Student: The target is a thiol reductase thioredoxin from Parafrankia: MSADGRDLTGELAALGQVPGEVATLLQFSTAFCAPCRSTRRMLAEVAAVVPGVRHVEVDAESHLELVRRLAVRSTPTVLVLDSSGTEVRRASGAPPTRAAVIATLASLGEIFPGDPQSGPDGDSVDLSRKG

The starting design is a 66-residue minibinder: QDANRDVRAAMRALLAILRRLRRRGSSRRRFRRLYRFFRRFIEEYADSVDPDFSRRSMRELERLAR

Predicted complex (target, then binder):
């Protein structure tokens, strides 16, 4: 299972991002992806209500090297990164449900013992094109 | 995957966050935002998947909102 051990802090940094304090929901999308809009909306809502969760959306067509390196084969693909920036779960082929996303976040164990001493809640970031 | 297991885990997590926000005295705006999100989650999805757990969760949600 490839969900264990891929450290994406370097990739996030290249996108101008740091790992969320609890998790990062990293979404890959394209323009010709009918379910991507609803997935974007759902992930943004989750990030807004679960403290310490960051939503980052990446346009796959303008980030082909990243797509190749992470073996993203379809959109939407959603990676769940833990607080260290390590990929712990991946949803590909079908968009994840709101329940599945929240359940995965709960399984990280940081929602409860990780006191949300942190300030701002999760943000949504759209990286549709990079210069 | 197992929709029932995911729904129960999600509801437990959302309740835990609400309890923590209440205990810490976090802003009423953040509490209300999560309250509305959770209520909508129950009404639009969770209730059809696990109605008994959803009913108990709704009861706890209303208790925390007082």
């Amino acid at each position: 299972m490839s969900a264990d051990g891929r450290d994406l802090t370097g990739e996030l940094a290249a996108l101008g991002q740091v790992p969320g304090e609890v998790a990062t929901l990293l979404q890959f999308s394209t323009a010709f992806c009918a379910p991507c809009r609803s997935t974007r909306r759902m992930l943004a809502e989750v990030a807004a209500v679960v403290p310490g969760v960051r939503h980052v959306e990446v346009d796959a067509e303008s980030h082909l090297e990243l797509v190749r390196r992470l073996a993203v084969r379809s959109t939407p693909t959603v990676l769940v990164l833990d607080s260290s920036g390590t990929e712990v779960r991946r949803a590909s082929g079908a968009p994840p449900t709101r329940a599945a996303v929240i359940a995965t976040l709960a399984s990280l164990g940081e929602i409860f013992p990780g006191d949300p001493q942190s300030g701002p809640d999760g943000d949504s970031v759209d990286l549709s094109r990079k210069g | 995957q197992d929709a029932n297991r995911d729904v129960r885990a999600a509801m437990r997590a959302l309740l835990a966050i609400l309890r923590r926000l209440r205990r810490r005295g976090s802003s009423r705006r953040r509490f209300r935002r999560l309250y509305r999100f959770f209520r909508r989650f129950i009404e639009e999805y969770a209730d059809s998947v696990d109605p008994d757990f959803s009913r108990r969760s709704m009861r706890e949600l209303e208790r925390l909102a007082r």

How does it sit on the target?

Tutor: Every complex here is a computed model, and every binding outcome a prediction rather than a measurement. On binder helix 1, Asp6 and Ala9 lie against a patch formed by target Ala99, Ala100 and Ala103. Ala10 and Leu14 meet target Ile102, while Ala16 and Ile17 reach nonpolar target loop residues. On binder helix 2, Leu34, Phe37, Phe41 and Tyr45 cover a surface around target Val49, Arg98 and Ala99, and Arg40 forms a salt bridge with target Glu45.

Student: Binder Ile17 rests against target Val50, Pro51 and Ile111. How does Ile17Gln alter recognition of the target?

Tutor: Predicted recognition worsens greatly. The binder shifts, and the glutamine touches target Phe112 instead. Binder Ala9 and Ala16 also lose their packing. A polar amide probably suits this greasy patch poorly.

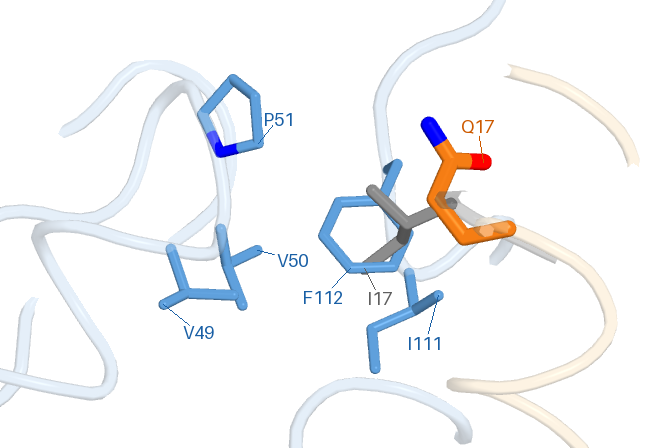
Ile17Gln, with the old side chain gray, the new one orange, and target Val49, Val50, Pro51, Ile111 and Phe112 blue. These views use one predicted model apiece and draw its polar contacts as dashes; the description keeps to bonds found in a majority of the models.

Student: Binder Leu14 contacts target Ile102. Is the Leu14Phe mutant a weaker or stronger partner?

Tutor: Much weaker, the prediction suggests. The binder cannot be placed reliably, so there are no new contacts to read. Perhaps the rigid ring is too bulky for the space leucine fills.

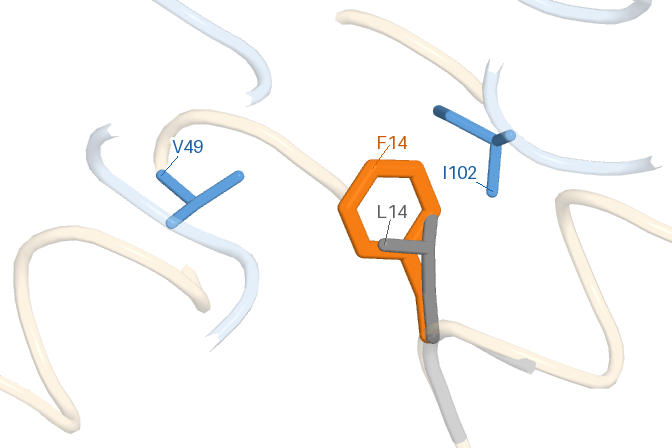
Leu14Phe laid onto the parent's pose, near target Val49 and Ile102.

Student: Binder Arg33 only grazes target Ala48 and Val49. Assuming Arg33Gly were built, would it beat the parent sequence at binding?

Tutor: Probably not; it is predicted to fall far short. The glycine still grazes target Val49, so contacts hardly explain the loss. Glycine's flexibility may destabilise helix 2.

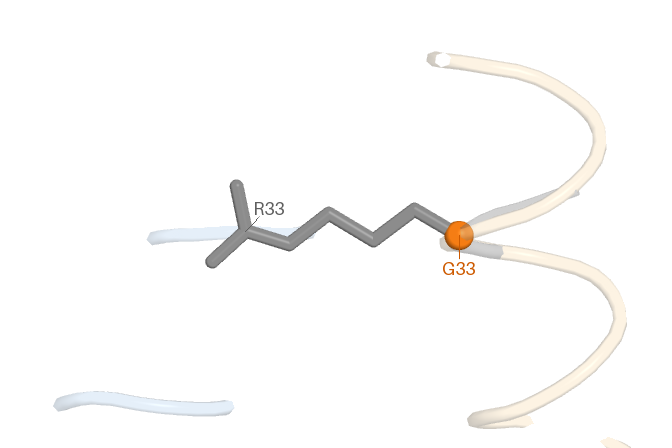
Arg33Gly, with the parent laid onto the mutant's pose.

Student: Binder Phe37 nestles among target Glu45, Val49, Arg98 and Ile102. Would Phe37Trp compromise or tighten the binder's hold?

Tutor: It is expected to compromise it severely. Tryptophan keeps those neighbours and adds a hydrogen bond to target Glu45. Binder Glu44 gains a salt bridge to target Arg98, while binder Ala9 loses its packing against target Ala103. The contacts give no clear explanation, though the larger ring may fit less comfortably.

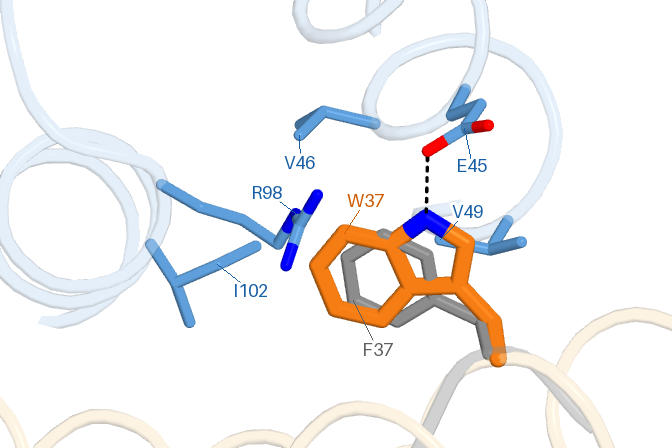
Phe37Trp among target Glu45, Val46, Val49, Arg98 and Ile102, with the parent laid onto the mutant's pose.

Student: Binder Arg24 has no lasting contact with the target in this design. What does Arg24Tyr do to recognition?

Tutor: Computed recognition is essentially unchanged, so the parent sequence stays. Tyrosine finds no steady partner either. Elsewhere, binder Glu44 pairs with target Arg98, while binder Arg40 loses its bridge to target Glu45.

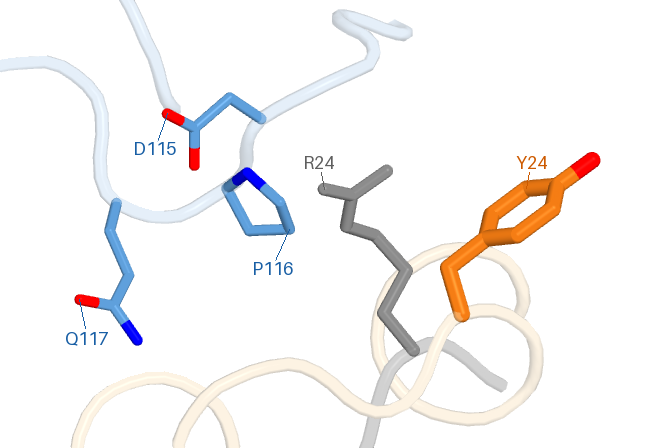
Arg24Tyr near target Asp115, Pro116 and Gln117.

Student: Binder Phe38, on helix 2, also lacks a steady target contact. Does Phe38Ile make a weaker or stronger partner?

Tutor: Stronger, by prediction, and this mutant becomes the parent sequence. Isoleucine does not engage the target either, but the binder shifts and its Glu44 bridges to target Arg98. That bridge also appears in mutants that bring no gain, so altered packing within the binder may matter more.

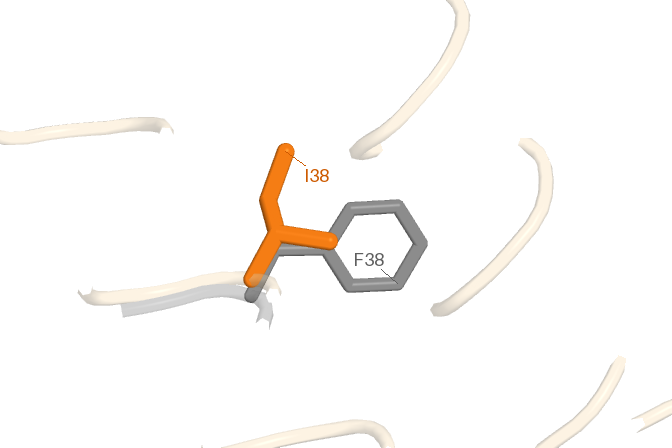
Phe38Ile, with the parent laid onto the mutant's pose.

Student: In Asp2Gln/Ala9Thr/Arg22Lys/Asp47Gly, binder Ala9 starts out brushing target Ala103, and the others have no stable contact. If built, would this mutant outbind the parent sequence?

Tutor: Most likely, according to the prediction, and all four mutations are carried forward. The pose shifts, and binder Thr9 settles against target Ala103. Its slightly larger side chain may close a gap, but no single mutation can take the credit.

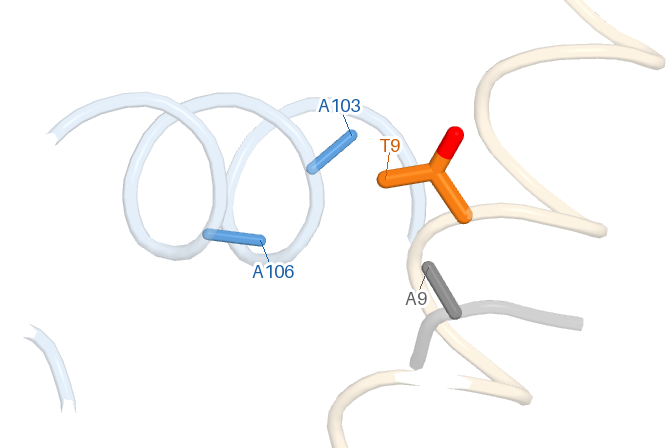
Ala9Thr beside target Ala103 and Ala106.

Student: Binder Phe41 lies across target Arg98, Ala99 and Ile102. Is Phe41Leu likely to firm up the hold or compromise it?

Tutor: The modelled hold weakens. Leucine only skims target Arg98, and binder Tyr45 loses target Ala99. Binder Ala10 and Arg33 gain packing on target Ala99 and Ala48 respectively, but that apparently cannot replace the broad ring.

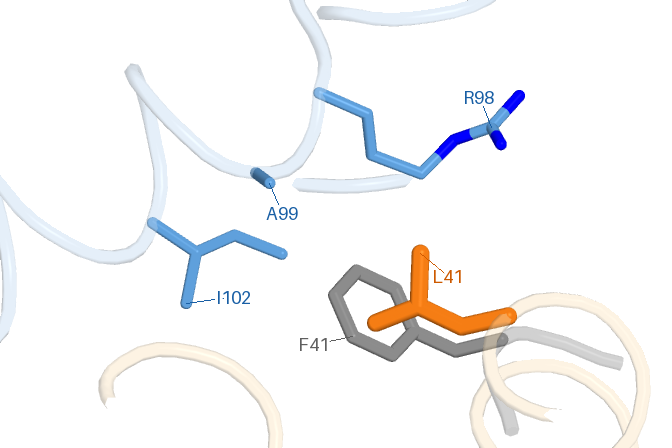
Phe41Leu beside target Arg98, Ala99 and Ile102.

Student: Ala16Ile/Arg33Leu/Phe37Trp/Phe41Met replaces both of the binder's interface phenylalanines, plus Ala16, which brushes target Phe112, and Arg33, which brushes target Ala48 and Val49. How does recognition respond?

Tutor: It is predicted to worsen sharply. In a shifted pose, binder Ile16 meets target Phe112 and Trp37 adds target Val46, but Leu33 has no steady partner and Met41 only grazes target Ala99. Binder Ile17 loses target Pro51, Glu44 its salt bridge, and Tyr45 its packing. Phe37Trp is a plausible contributor, since it does badly alone.

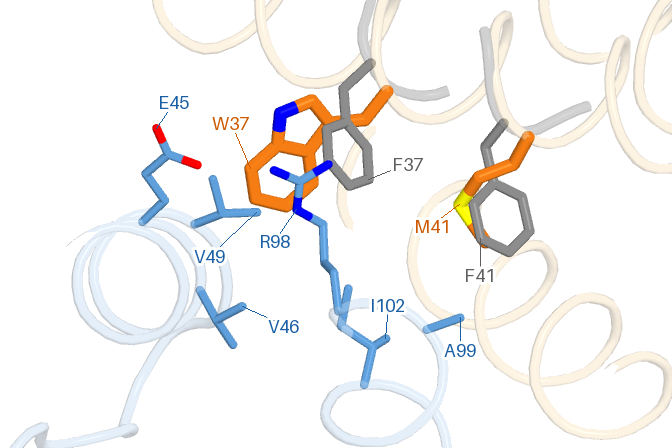
Phe37Trp/Phe41Met near target Glu45, Val46, Val49, Arg98, Ala99 and Ile102, with the parent laid onto the mutant's pose.

Student: In the present parent sequence, binder Arg24 forms a salt bridge with target Asp115. Is Arg24Glu a weaker or stronger partner?

Tutor: Apparently neither, as modelled. The bridge disappears and the pose shifts, suggesting that this pairing with a target loop contributes little. The mutation is not kept.

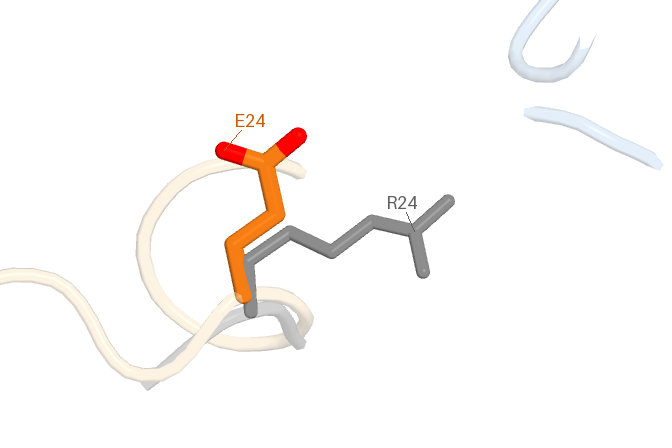
Arg24Glu, with the parent laid onto the mutant's pose.

Student: Binder Leu64, on helix 3, makes no regular contact with the target. Would Leu64Ile, once built, beat the parent sequence?

Tutor: Probably not; they are predicted to be about even. The pose moves, but isoleucine also stays off the interface, where such a conservative swap is presumably easy to absorb.

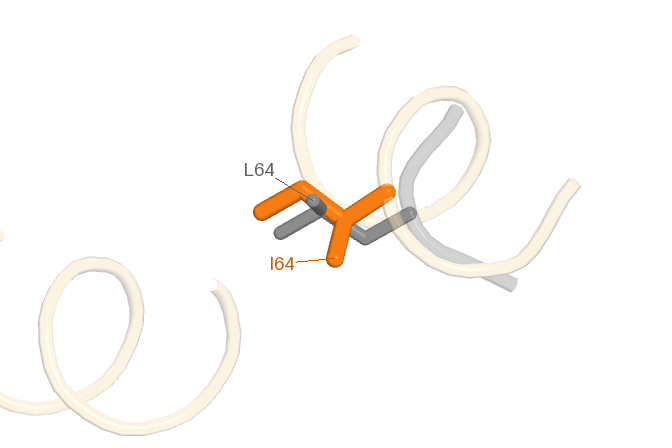
Leu64Ile, with the parent laid onto the mutant's pose.

Student: Binder Leu34 leans on target Val49. Would Leu34Tyr compromise the hold or strengthen it?

Tutor: The computed hold is badly compromised. Tyrosine touches target Val49 and Pro51 and hydrogen-bonds to the Val49 backbone, so the contacts alone do not explain this. The binder shifts, perhaps because the longer side chain pushes it out of a better fit.

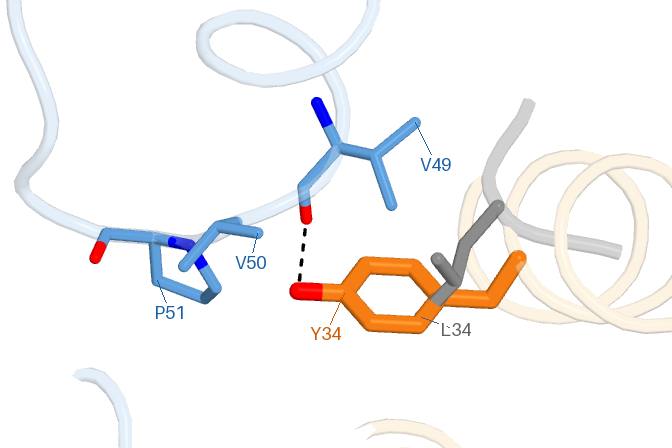
Leu34Tyr beside target Val49, Val50 and Pro51.

Student: Binder Asp6 covers the target's alanine patch, Phe37 sits by target Val49 and Ile102, Tyr45 meets target Ala99, and Gly25 has no steady partner. How does Asp6Trp/Gly25Phe/Phe37Arg/Tyr45Trp alter recognition?

Tutor: Predicted recognition is far poorer, and no dependable pose emerges. Putting a positive charge in a largely nonpolar site beside target Arg98 could be costly, as could the added bulk elsewhere, but the effects cannot be separated.

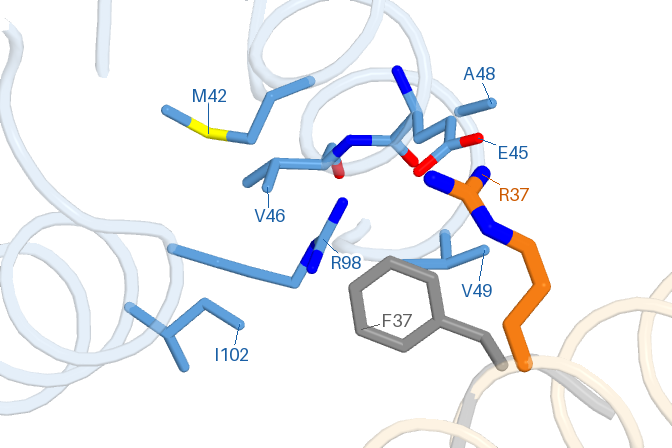
Phe37Arg laid onto the parent's pose, among target residues including Glu45, Val49, Arg98 and Ile102.

Student: Asp6Ala/Leu34Val/Phe41Met/Glu44Lys changes the binder residues on the target's alanine patch and Val49, along with the ring and the salt bridge at target Arg98. Is it a weaker or stronger partner?

Tutor: Weaker, it appears from the prediction. Binder Ala6 keeps only target Ala99, Val34 still meets target Val49, Met41 loses target Ile102, and Lys44 merely brushes target Arg98. Thinner packing and like charges may outweigh new contacts from binder Ala10 and Arg33.

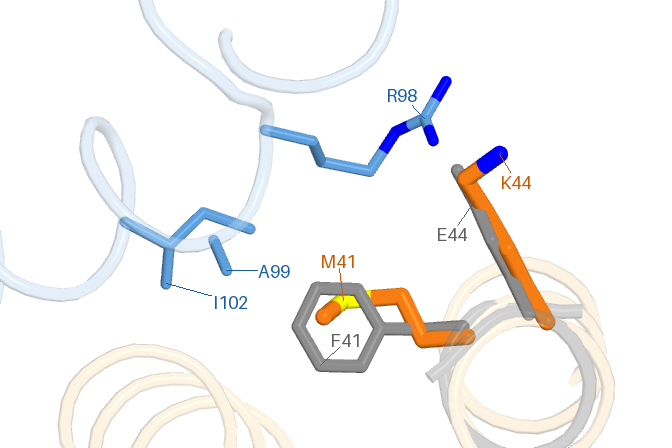
Phe41Met/Glu44Lys near target Arg98, Ala99 and Ile102.

Student: Binder Asp50 sits in a loop with no persistent target contact. Supposing Asp50Pro were made, would it bind better than the parent sequence?

Tutor: Probably not; expected binding is about level. Proline does not engage the target either, and the loop seems to tolerate its stiffer backbone.

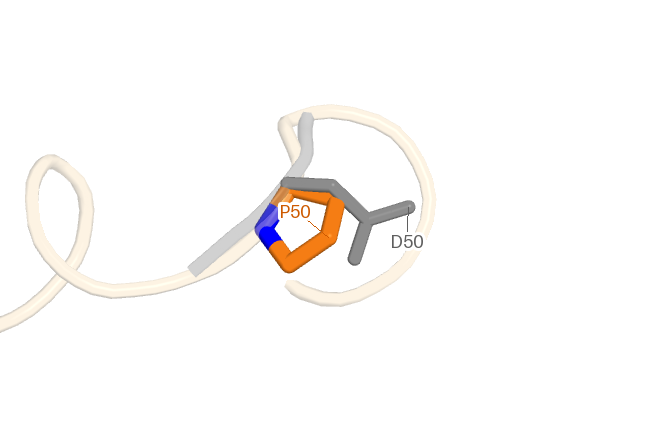
Asp50Pro, with the parent laid onto the mutant's pose.

Student: Binder Asp6 lies on the target's alanine patch, Ala13 grazes target Ala106, Arg24 pairs with target Asp115, and Phe41 spans target Arg98, Ala99 and Ile102. Would Asp6Phe/Ala13Phe/Arg24Asn/Phe41Tyr tighten or compromise the hold?

Tutor: It is predicted to compromise it heavily, leaving no trustworthy placement. Large rings facing the target's alanines may keep the helices apart, though no mutation is isolated here. Position 24 is a less likely cause, given its tolerance of other changes.

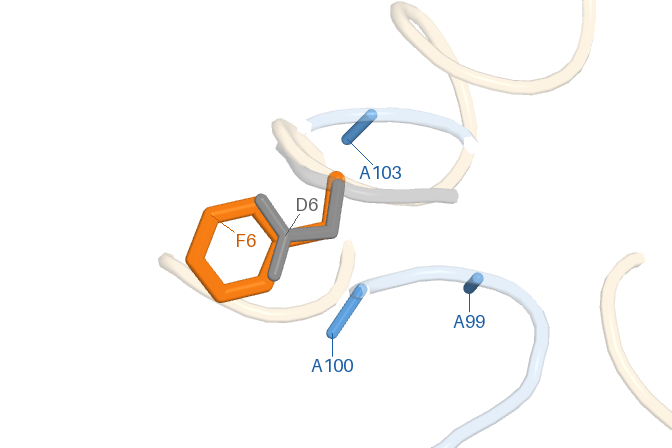
Asp6Phe laid onto the parent's pose, beside target Ala99, Ala100 and Ala103.

Student: Of the binder residues replaced in Arg24Glu/Ser26Ala/Ser27Pro/Leu64Ile, only Arg24 has a steady partner, target Asp115. What happens to recognition?

Tutor: It stays about the same in the prediction. The pose shifts, the bridge is lost, and none of the new residues makes a lasting contact, which fits their lying outside the main interface.

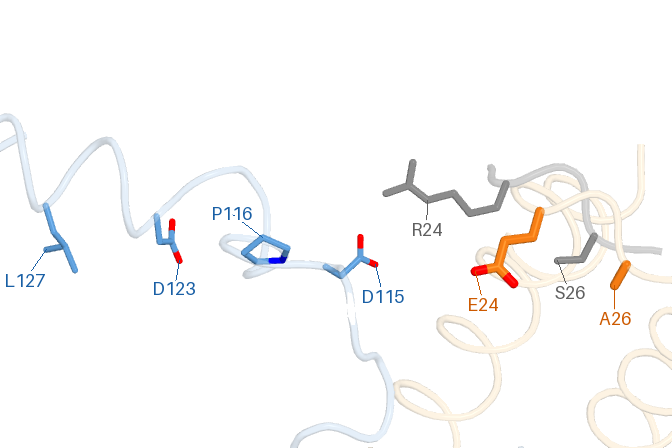
Arg24Glu/Ser26Ala near target Asp115, Pro116, Asp123 and Leu127.

Student: Which design comes out best overall?

Tutor: The one carrying Asp2Gln/Ala9Thr/Arg22Lys/Phe38Ile/Asp47Gly, which has a confidently modelled interface and is predicted to bind better than the start. Its sequence is: QQANRDVRTAMRALLAILRRLKRRGSSRRRFRRLYRFIRRFIEEYAGSVDPDFSRRSMRELERLAR

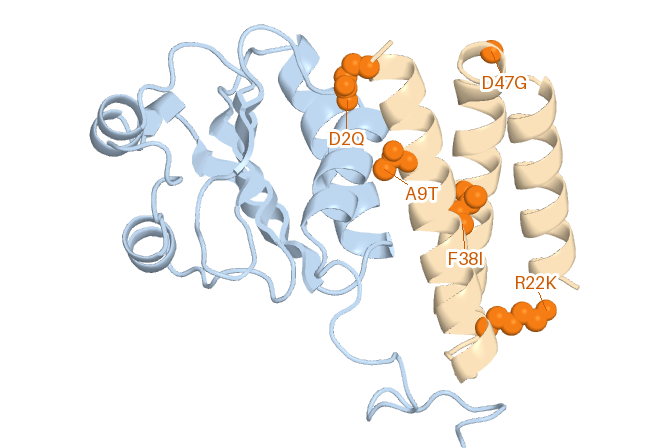
The final complex, with the target pale blue, the binder pale orange, and side chains that differ from the start as orange spheres.

Student: So what does this target want from a binder?

Tutor: The predictions favor closely fitted nonpolar side chains on two helices. That means aliphatic residues at binder Leu14, Ile17 and Leu34, facing target Ile102 and the stretch from Val49 to Pro51. It also means phenylalanine at binder positions 37 and 41, covering target Val49, Arg98, Ala99 and Ile102.

Around that core, the favored design has compact Asp6 and Thr9 against the target's alanines, Tyr45 on target Ala99 and Glu44 opposite target Arg98, although none of these is tested alone. Isoleucine is preferred to phenylalanine at binder position 38, apparently for indirect reasons, while positions 24, 50 and 64 tolerate the changes tried.

The predictions argue against polar glutamine at binder position 17, glycine at 33, a smaller side chain at 41, and bulkier aromatics at 14, 34 or 37, even where they add a hydrogen bond.